The starting design was a nanobody (VHH) that sat against a putative gamma-glutamylcyclotransferase from Sordariomycetes, making contact mainly through CDR2 and CDR3. All structures and binding effects described here, however plausible, were computed rather than measured.

Target sequence: MAASSQPRPLFVYGTLRALPLLAWALTGDATKISTVEAFVHPAKVSGYARYTVNYRDYPAVIKKDDHEVDGFILLLETKSQRKKLDDFEGDLYTPTAILATLDDGTTMEADIYLWGGDFEALSTEPWELDTFIKERLEDWLDLFEGMELVGESDTE

Starting nanobody: QVQLQESGGGLVQPGGSLRLSCAASGSLSSYLVLGWYRQVPGKERELVATISRFRRIKFADSARGRFTISRGNAKNTVYLQMNNLKPEDTAVYYCWSVSVTRVDLETWGQGTQVTVSS

Computed backbone of the complex, before any changes:
């Protein structure tokens, strides 16, 4: 059996940490939180910092010595799942190899969505997941409600 | 700032087809969702179809099976192909977008008239 259908682990640090949004992005149904929680493993990445993108609801990560970013490692099952998240994040982020540290202290190679846009768009203000969830998440889910995936499906 | 320009409206007989185009200004990644609404005088604008940058689309029930929506990213254009047109499709059709900046920040085109009558 070929393992080529397994995507590399993916570290998420921003809006995809909001489980209803992650559920929607992967399944089309924001209520399937327990389904996507099976993929989620709390983790941290050293040598990077998370900042607000000016006038945006979402953050960015850049390399920064002596900083650490908290987030989730996603152990996705299919390339189709990985492509859905890559498409959601878009061209302003470049998947980049990093080493993540899990809660039990072990390490894992993963990809991180590294900021590929203008650094002038970044603020020094911290980005807060709880603020996004309380103030913005519902508008995002409302915008996406009823949208259906089209095109090629990449399963297994 | 995104600016939207519609074209392709006109008069067509029942059962006919039209293709609407919406040219969006700015970079290819300036919008999160693009789409089409329509408005009959005296009624609220209603959704016809939307397309996202992440391979997801939505149709109103009245459009499903008759209309298709697509993106020409090289031309920064969104198309609405309308087939098997009915008199009840008569409306002003508006291109609409939501920016990657904020999901509550909408932009509307000027509108293009579609008239379906014999």
């Amino acid at each position: 059996m070929a393992a080529s259908s397994q995507p590399r682990p993916l570290f998420v640090y921003g809006t995809l940490r909001a489980l209803p949004l992650l559920a929607w992005a992967l399944t089309g149904d924001a209520t399937k939180i327990s389904t996507v929680e099976a993929f989620v493993h709390p983790a941290k990445v050293s040598g990077y910092a998370r900042y607000t993108v000016n006038y945006r609801d979402y953050p960015a990560v850049i390399k920064k010595d002596d900083h650490e970013v908290d987030g989730f490692i996603l152990l996705l099952e299919t390339k189709s799942q990985r492509k859905k998240l890559d498409d959601f994040e878009g061209d302003l982020y470049t998947p980049t190899a990093i080493l993540a540290t899990l809660d039990d202290g072990t390490t894992m190679e993963a990809d991180i969505y590294l900021w590929g846009g203008d650094f002038e768009a970044l603020s020094t203000e911290p980005w807060e997941l709880d603020t996004f969830i309380k103030e913005r998440l519902e508008d995002w889910l409302d915008l996406f409600e009823g949208m259906e995936l089209v095109g090629e499906s990449d399963t297994e | 700032q995104v600016q939207l320009q519609e074209s392709g409206g006109g008069l067509v007989q029942p059962g006919g087809s039209l293709r609407l185009s919406c040219a969006a200004s700015g970079s290819l990644s300036s919008y999160l969702v693009l789409g089409w609404y329509r408005q009959v005088p005296g009624k609220e604008r209603e959704l016809v179809a939307t397309i996202s940058r992440f391979r997801r689309i939505k149709f109103a029930d009245s459009a499903r099976g008759r209309f298709t929506i697509s993106r020409g990213n090289a031309k920064n254009t969104v198309y609405l192909q309308m087939n098997n047109l009915k008199p009840e499709d008569t409306a002003v059709y508006y291109c609409w977008s939501v920016s990657v900046t904020r999901v509550d920040l909408e932009t509307w085109g000027q509108g293009t008239q579609v008239t379906v009558s014999s």

Numbering is sequential along each chain and follows no antibody scheme. In CDR2, binder Phe54 lay among target Trp24, Asp87, Phe88 and Phe144, while binder residues 55 to 58 followed the target loop from Glu145 to Val150. Binder Leu32 and Val33 in CDR1, with Trp96 and Val98 in CDR3, covered a hydrophobic patch formed by target Leu143, Phe144 and Met147. Binder Asp104 made a salt bridge with target Arg136 but also lay near the like-charged Asp139.

The first variant changed Arg56 to Phe and Arg102 to Gln, and it ranked far worse than the starting baseline. Binder Arg56 had rested against target Trp24 and Met147 to Leu149 and hydrogen-bonded to the Ala25 backbone, while binder Arg102 had faced target Arg136. The variant could not be placed reliably, so no new contacts explained the drop.

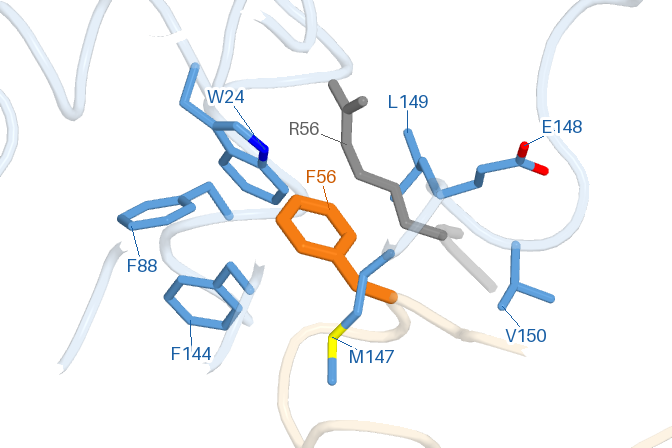
Binder Arg56 to Phe, with the old side chain gray, the new one orange, and target residues including Trp24, Met147 and Leu149 blue. These views use one predicted model apiece and draw its polar contacts as dashes; only those that persist from model to model count as bonds in the text.

Changing Arg53 to Tyr, Lys58 to Thr and Asp104 to Tyr left the prediction about level, and the baseline stayed. The replaced residues gave up hydrogen bonds to the target backbone at Phe88, Glu89 and Glu145, along with the bridge to Arg136. CDR1 may have compensated, as binder Ser30 bonded to the target's Glu89 backbone and binder Tyr31 met target Tyr58 and Phe88.

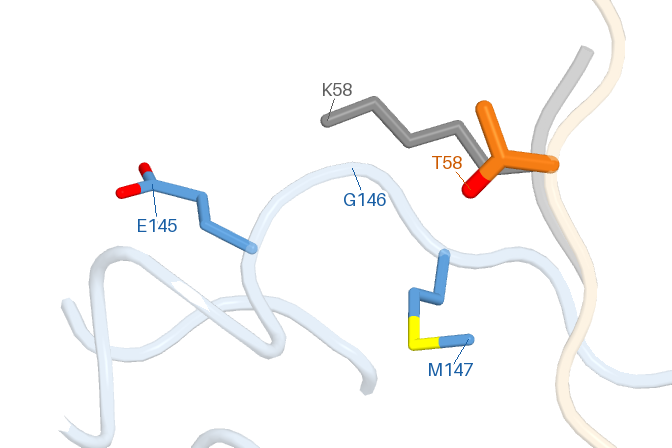
Binder Lys58 to Thr beside target Glu145, Gly146 and Met147.

With Arg55 to Gln, Lys58 to Asn and Asp104 to Gln, the nanobody was a far poorer predicted binder. The old side chains had formed salt bridges with target Asp87 and Arg136 and a hydrogen bond to the Glu145 backbone. No dependable pose emerged to show which loss mattered.

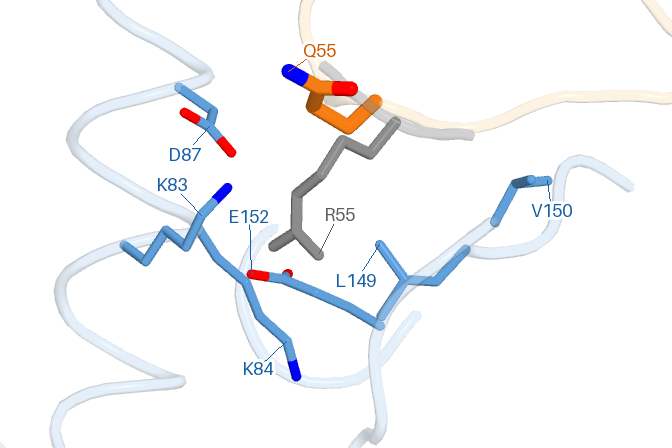
Binder Arg55 to Gln near target Lys83, Asp87 and Val150.

A variant combining Phe54 to Gln, Ser99 to Asp and Asp104 to Leu came out ahead in the prediction. Binder Gln54 stayed against target Asp87 and Phe88 and added hydrogen bonds to the Ala25 and Lys84 backbone, which a phenyl ring cannot make. Binder Asp99 gained a salt bridge with target Arg56. Leu104 gave up the bridge to target Arg136 but removed a negative charge near Asp139, and binder Arg55 lost its bridge to target Asp87. The new polar contacts plausibly outweighed the losses, and all three replacements entered the baseline.

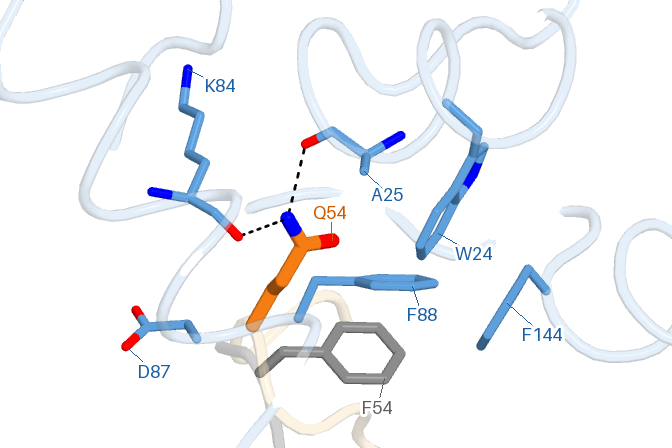
Binder Phe54 to Gln among target Trp24, Ala25, Lys84 and Phe88.

Next came Val100 to Ala and Arg102 to Gln, which together ranked better. Binder Ala100 kept the backbone hydrogen bond with target Asp57 and the contact with Trp140, and now lay against Tyr58. Binder Gln102 bonded through its backbone to target Arg136, which the arginine had only grazed. Removing a positive charge there may have helped, though neither replacement was tested alone. Both were carried forward.

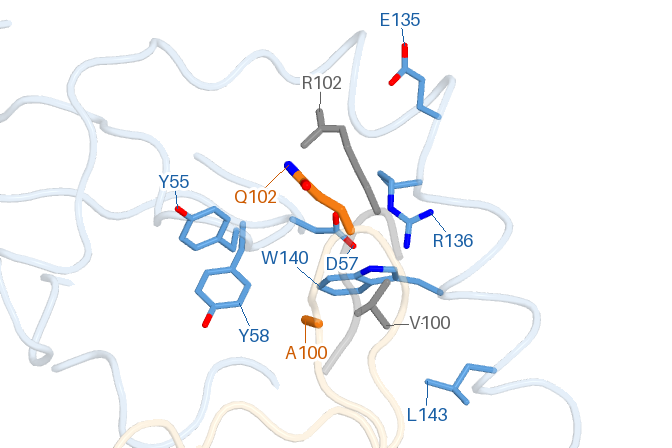
Binder Val100 to Ala and Arg102 to Gln with target Asp57, Tyr58, Arg136 and Trp140.

The combination of Ser52 to Tyr, Arg53 to Ser, Arg55 to Lys and Leu104 to Gln came out behind this baseline in the prediction. Binder Tyr52 reached target Phe88, Phe144 and Met147, and binder Ser53 bonded to target Asp87. However, the nanobody shifted, its Leu32 left target Trp140 and Leu143, and its positions 55 and 104 lost a salt bridge to target Glu152 and contact with Asp139, respectively. The local gains apparently did not repay those losses.

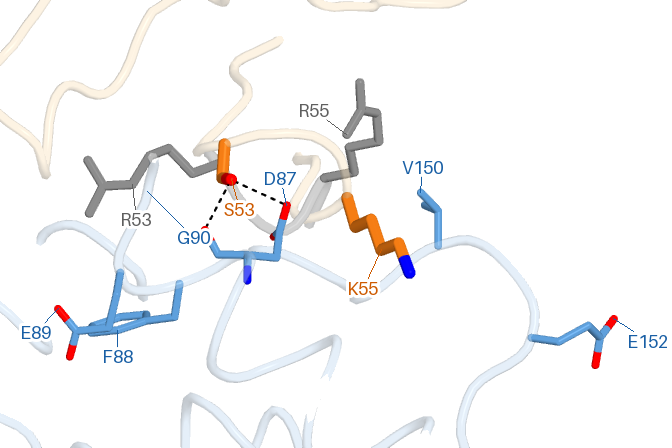
Binder Arg55 to Lys and Arg53 to Ser near target Asp87, Phe88 and Glu152.

Changing Ser30 to Leu, Gln54 to Trp, Arg55 to His and Thr101 to Asp gave a much poorer predicted binder. Binder Trp54 met the rings of target Trp24, Phe88 and Phe144 but lacked the glutamine's hydrogen bonds. His55 lost the bridge to target Glu152, Asp101 lost the bond to target Arg136, and Leu30 touched target Leu92 in place of Tyr58. Added hydrophobic contact seemed a poor exchange for those polar links.

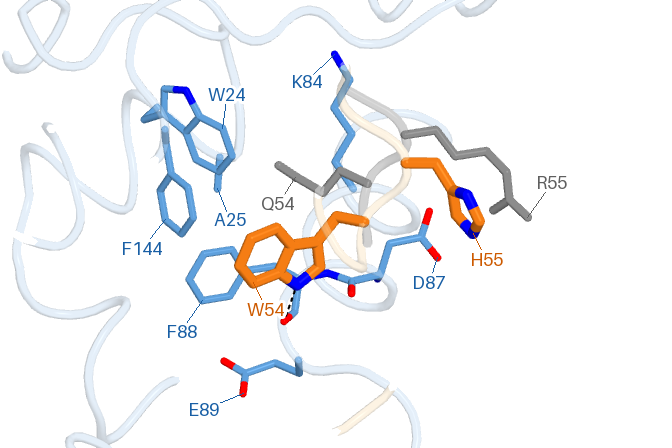
Binder Gln54 to Trp and Arg55 to His with target Trp24, Asp87, Phe88 and Phe144.

A variant with Lys58 to Thr and Leu104 to Val ranked far worse. Binder Lys58 had stretched along target Gly146 and Met147 and bonded to the Glu145 backbone, whereas the shorter threonine bonded to the backbone of Gly146 and Met147. Binder Val104 only brushed target Asp139, and binder Ser30 and Thr50 lost contact with target Tyr58 and Met147. Thinner packing may have been responsible, but Thr58 had also appeared in a variant that ranked level.

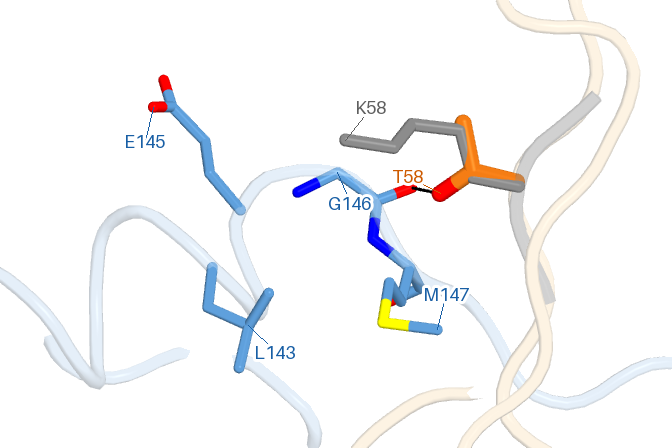
Binder Lys58 to Thr alongside target Leu143, Glu145, Gly146 and Met147.

Ser29 to Phe, Val33 to Met and Gln54 to Trp put the next variant far behind in the prediction. Binder Val33 had fitted against target Leu143, Phe144 and Met147, and Gln54 had bonded to the target backbone. Every replacement added bulk, but without a trustworthy pose, crowding remained a guess.

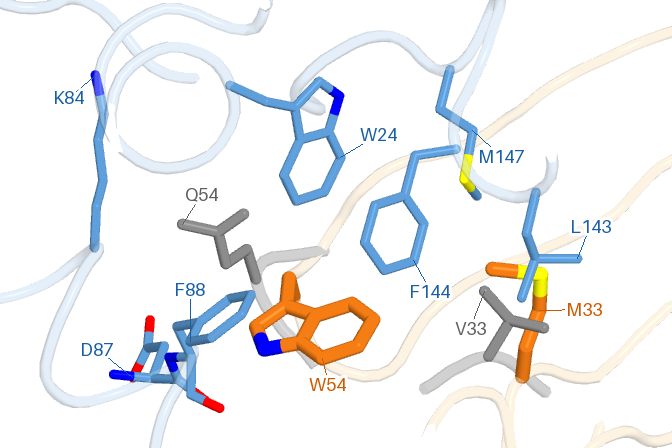
Binder Gln54 to Trp and Val33 to Met with target Trp24, Phe88, Phe144 and Met147.

With Arg53 to His and Gln102 to His, the ranking was essentially unchanged, and neither was kept. Binder His53 lost the hydrogen bond to the target's Phe88 backbone, suggesting that this bond was dispensable. Binder His102 still bonded to target Arg136 through its backbone, a contact that needs no particular side chain.

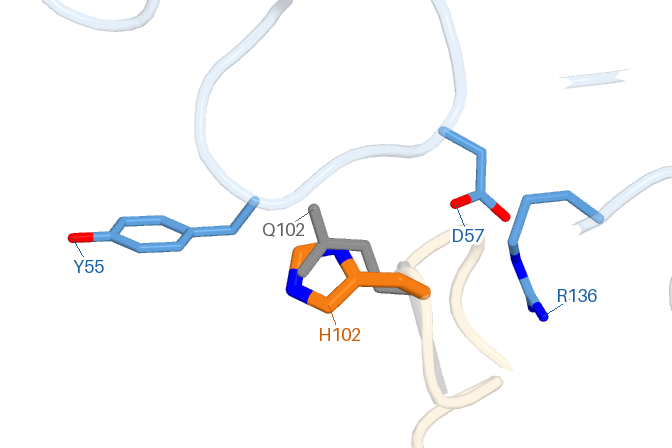
Binder Gln102 to His near target Tyr55, Asp57 and Arg136.

The variant carrying Leu32 to Phe, Arg55 to Glu and Ile57 to Glu was a far poorer predicted binder. The pose moved, and binder Phe32 made no lasting contact where leucine had touched target Trp140, Leu143 and Phe144. Binder Glu57 kept the backbone pairing with target Glu148, but Glu55 lost the bridge to target Glu152. This acidic stretch of the target may have repelled the new carboxylates.

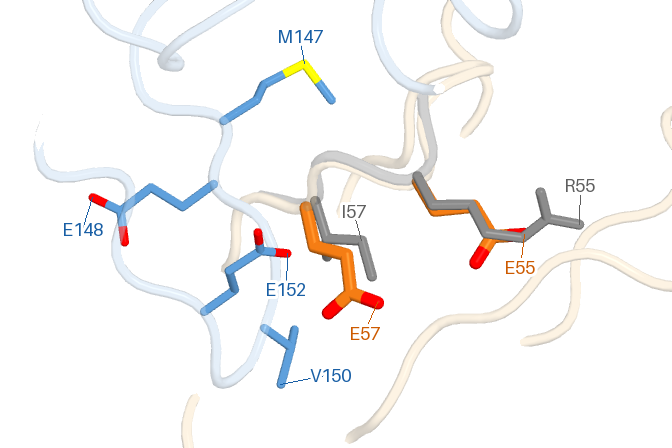
Binder Ile57 to Glu and Arg55 to Glu beside target Glu148, Val150 and Glu152.

Arg53 to Asn, Gln54 to Tyr, Arg55 to Lys and Leu104 to Lys together ranked much worse. Binder positions 53 and 54 lost their hydrogen bonds to the target backbone, and Lys55 sat near the like charge of target Lys83. Binder Tyr31 gained contacts while Leu32 came off target Trp140 and Leu143, an exchange that again appeared unfavorable.

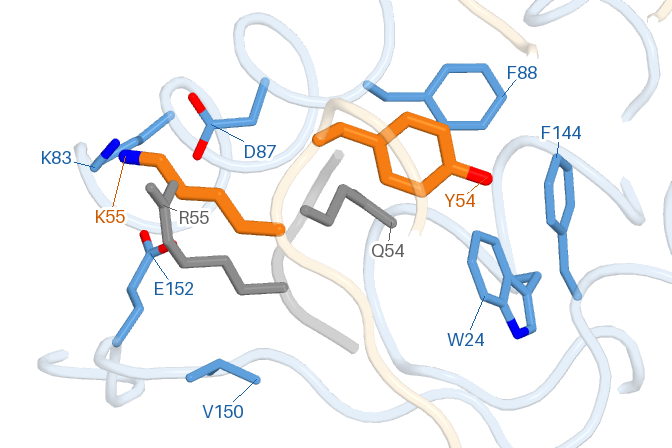
Binder Gln54 to Tyr and Arg55 to Lys with target Lys83, Asp87 and Val150.

Pairing Gln54 to Tyr with Lys58 to Leu left the design far behind in the prediction. Binder Tyr54 lay against target Trp24, Phe88 and Phe144, while binder Leu58 only skimmed target Glu145 to Met147. Both positions lost hydrogen bonds to the target backbone, which probably cost more than binder Arg55 recovered by bridging to target Asp87 again.

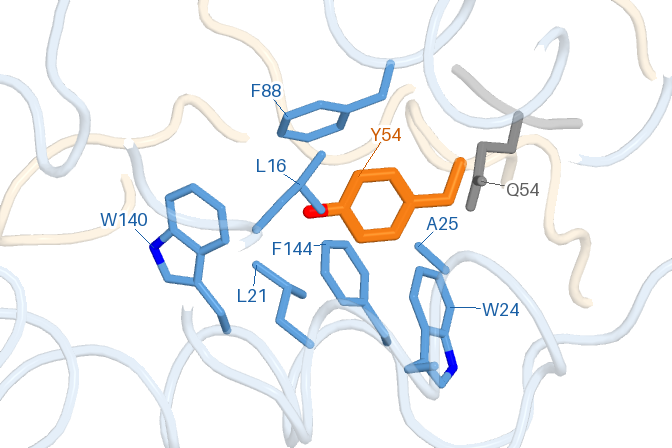
Binder Gln54 to Tyr among target Trp24, Ala25, Phe88 and Phe144.

Changing Ser29 to Asp, Ser30 to Asn, Arg56 to Phe and Val103 to Pro produced a better predicted binder. Binder Phe56 kept the arginine's contacts with target Trp24 and Met147 to Leu149 and also nestled against Ala25, Thr27, Gly28 and Lys84, suggesting that a flat ring filled this space well. Binder Asp29 bonded to the backbone of target Asp91 despite their like charges, and binder Ser27 also bonded to that residue. Asn30 and Pro103 made little contact, and Gln54 lost its bond to target Lys84 but kept the one to Ala25. All four replacements joined the baseline. Binder Phe56 and Gln102 had ranked far worse as a pair in the starting design, so their effect seemed to depend on the surrounding sequence.

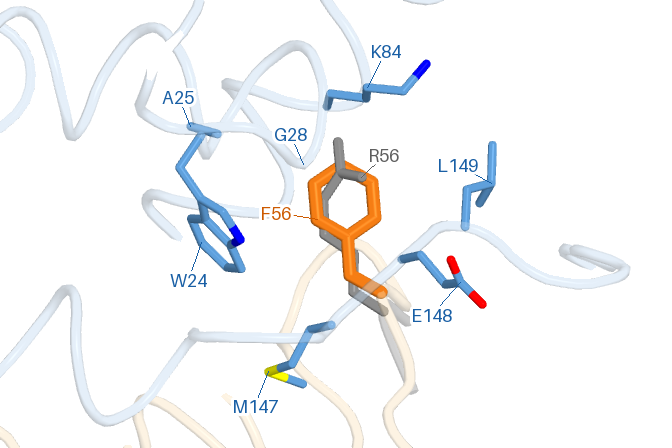
Binder Arg56 to Phe among target Trp24, Ala25, Gly28, Lys84 and Met147.

A variant with Asn30 to His, Arg53 to Gln, Gln54 to Arg and Leu104 to Tyr ranked far worse than the updated baseline. Binder Arg53 and Gln54 had both touched target Phe88, and Leu104 had lain against target Asp139 and Trp140. An arginine near target Lys84 might have been repelled, but the modelled pose was too uncertain to tell.

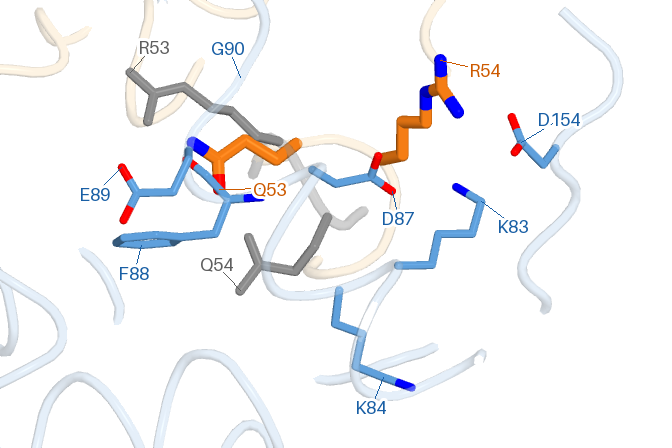
Binder Gln54 to Arg and Arg53 to Gln, laid onto the earlier design's pose, near target Lys84, Asp87 and Phe88.

Leu32 to Met, Val98 to Asn and Asp99 to Ser made the nanobody a much poorer predicted binder. Binder Met32 retained target Trp140 and Phe144 but lost Leu143, and Asn98 set a polar amide against that same leucine. Binder Ser99 could not keep the salt bridge with target Arg56. Any of these could have contributed.

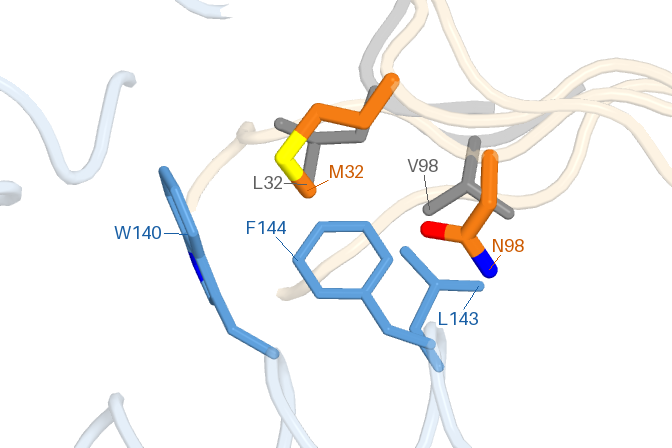
Binder Leu32 to Met and Val98 to Asn with target Trp140, Leu143 and Phe144.

With Ser27 to Thr, Leu32 to Pro, Ser52 to Ala and Thr101 to Pro, the variant came out far behind in the prediction. The pose changed, binder Thr27 and Pro32 had no steady partners, and binder Asp29 moved from target Gly90 and Asp91 to Arg56 and Tyr58. Binder Ala52 and Pro101 found hydrophobic contacts, but these apparently did not offset the disturbance to CDR1.

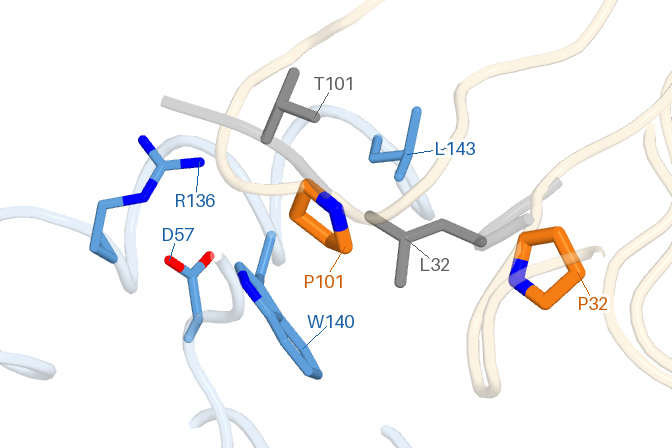
Binder Thr101 to Pro and Leu32 to Pro, with the old binder laid onto the new pose, near target Arg136, Trp140 and Leu143.

The best design overall carried Ser29 to Asp, Ser30 to Asn, Phe54 to Gln, Arg56 to Phe, Ser99 to Asp, Val100 to Ala, Arg102 to Gln, Val103 to Pro and Asp104 to Leu. It ranked far better than the start, and its interface was predicted with confidence.

Final nanobody: QVQLQESGGGLVQPGGSLRLSCAASGSLDNYLVLGWYRQVPGKERELVATISRQRFIKFADSARGRFTISRGNAKNTVYLQMNNLKPEDTAVYYCWSVDATQPLLETWGQGTQVTVSS

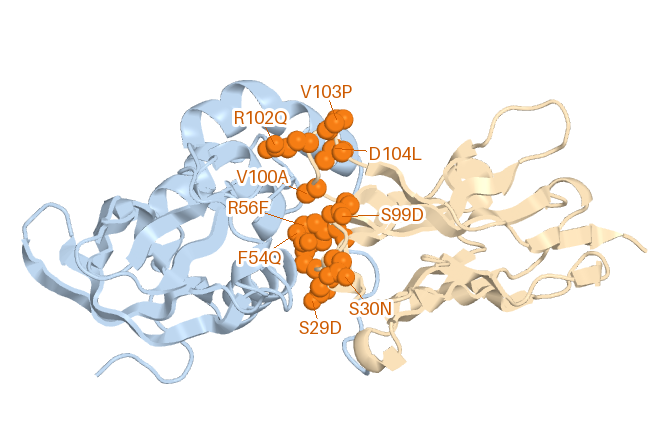
The final complex, with the target pale blue, the binder pale orange, and side chains that differ from the start as orange spheres.

Because replacements always came in groups, the preferences at single positions remained inferences. The predictions favored hydrophobic cover for target Trp140, Leu143, Phe144 and Met147, supplied by binder Leu32, Val33, Trp96 and Val98. In CDR2 they favored a neutral hydrogen-bonding Gln54 reaching the target's Ala25 backbone, a backbone pairing between Ile57 and target Glu148, a long Lys58 beside target Glu145 to Met147 and, in the final context, an aromatic Phe56 against target Trp24. In CDR3 they favored an acidic Asp99 opposite target Arg56, a small Ala100, a neutral polar residue at 102, and Leu104 against target Asp139 and Trp140. Polar binder residues at 27 and 29 added bonds to target Asp91.

The predictions disfavored variants that replaced binder Leu32, put an aromatic residue or arginine at 54, or brought acids to 55 and 57, and no variant that replaced Arg55 or Lys58 came out ahead. They also argued against adding contacts at the price of shifting the nanobody and lifting Leu32 off the target's hydrophobic patch.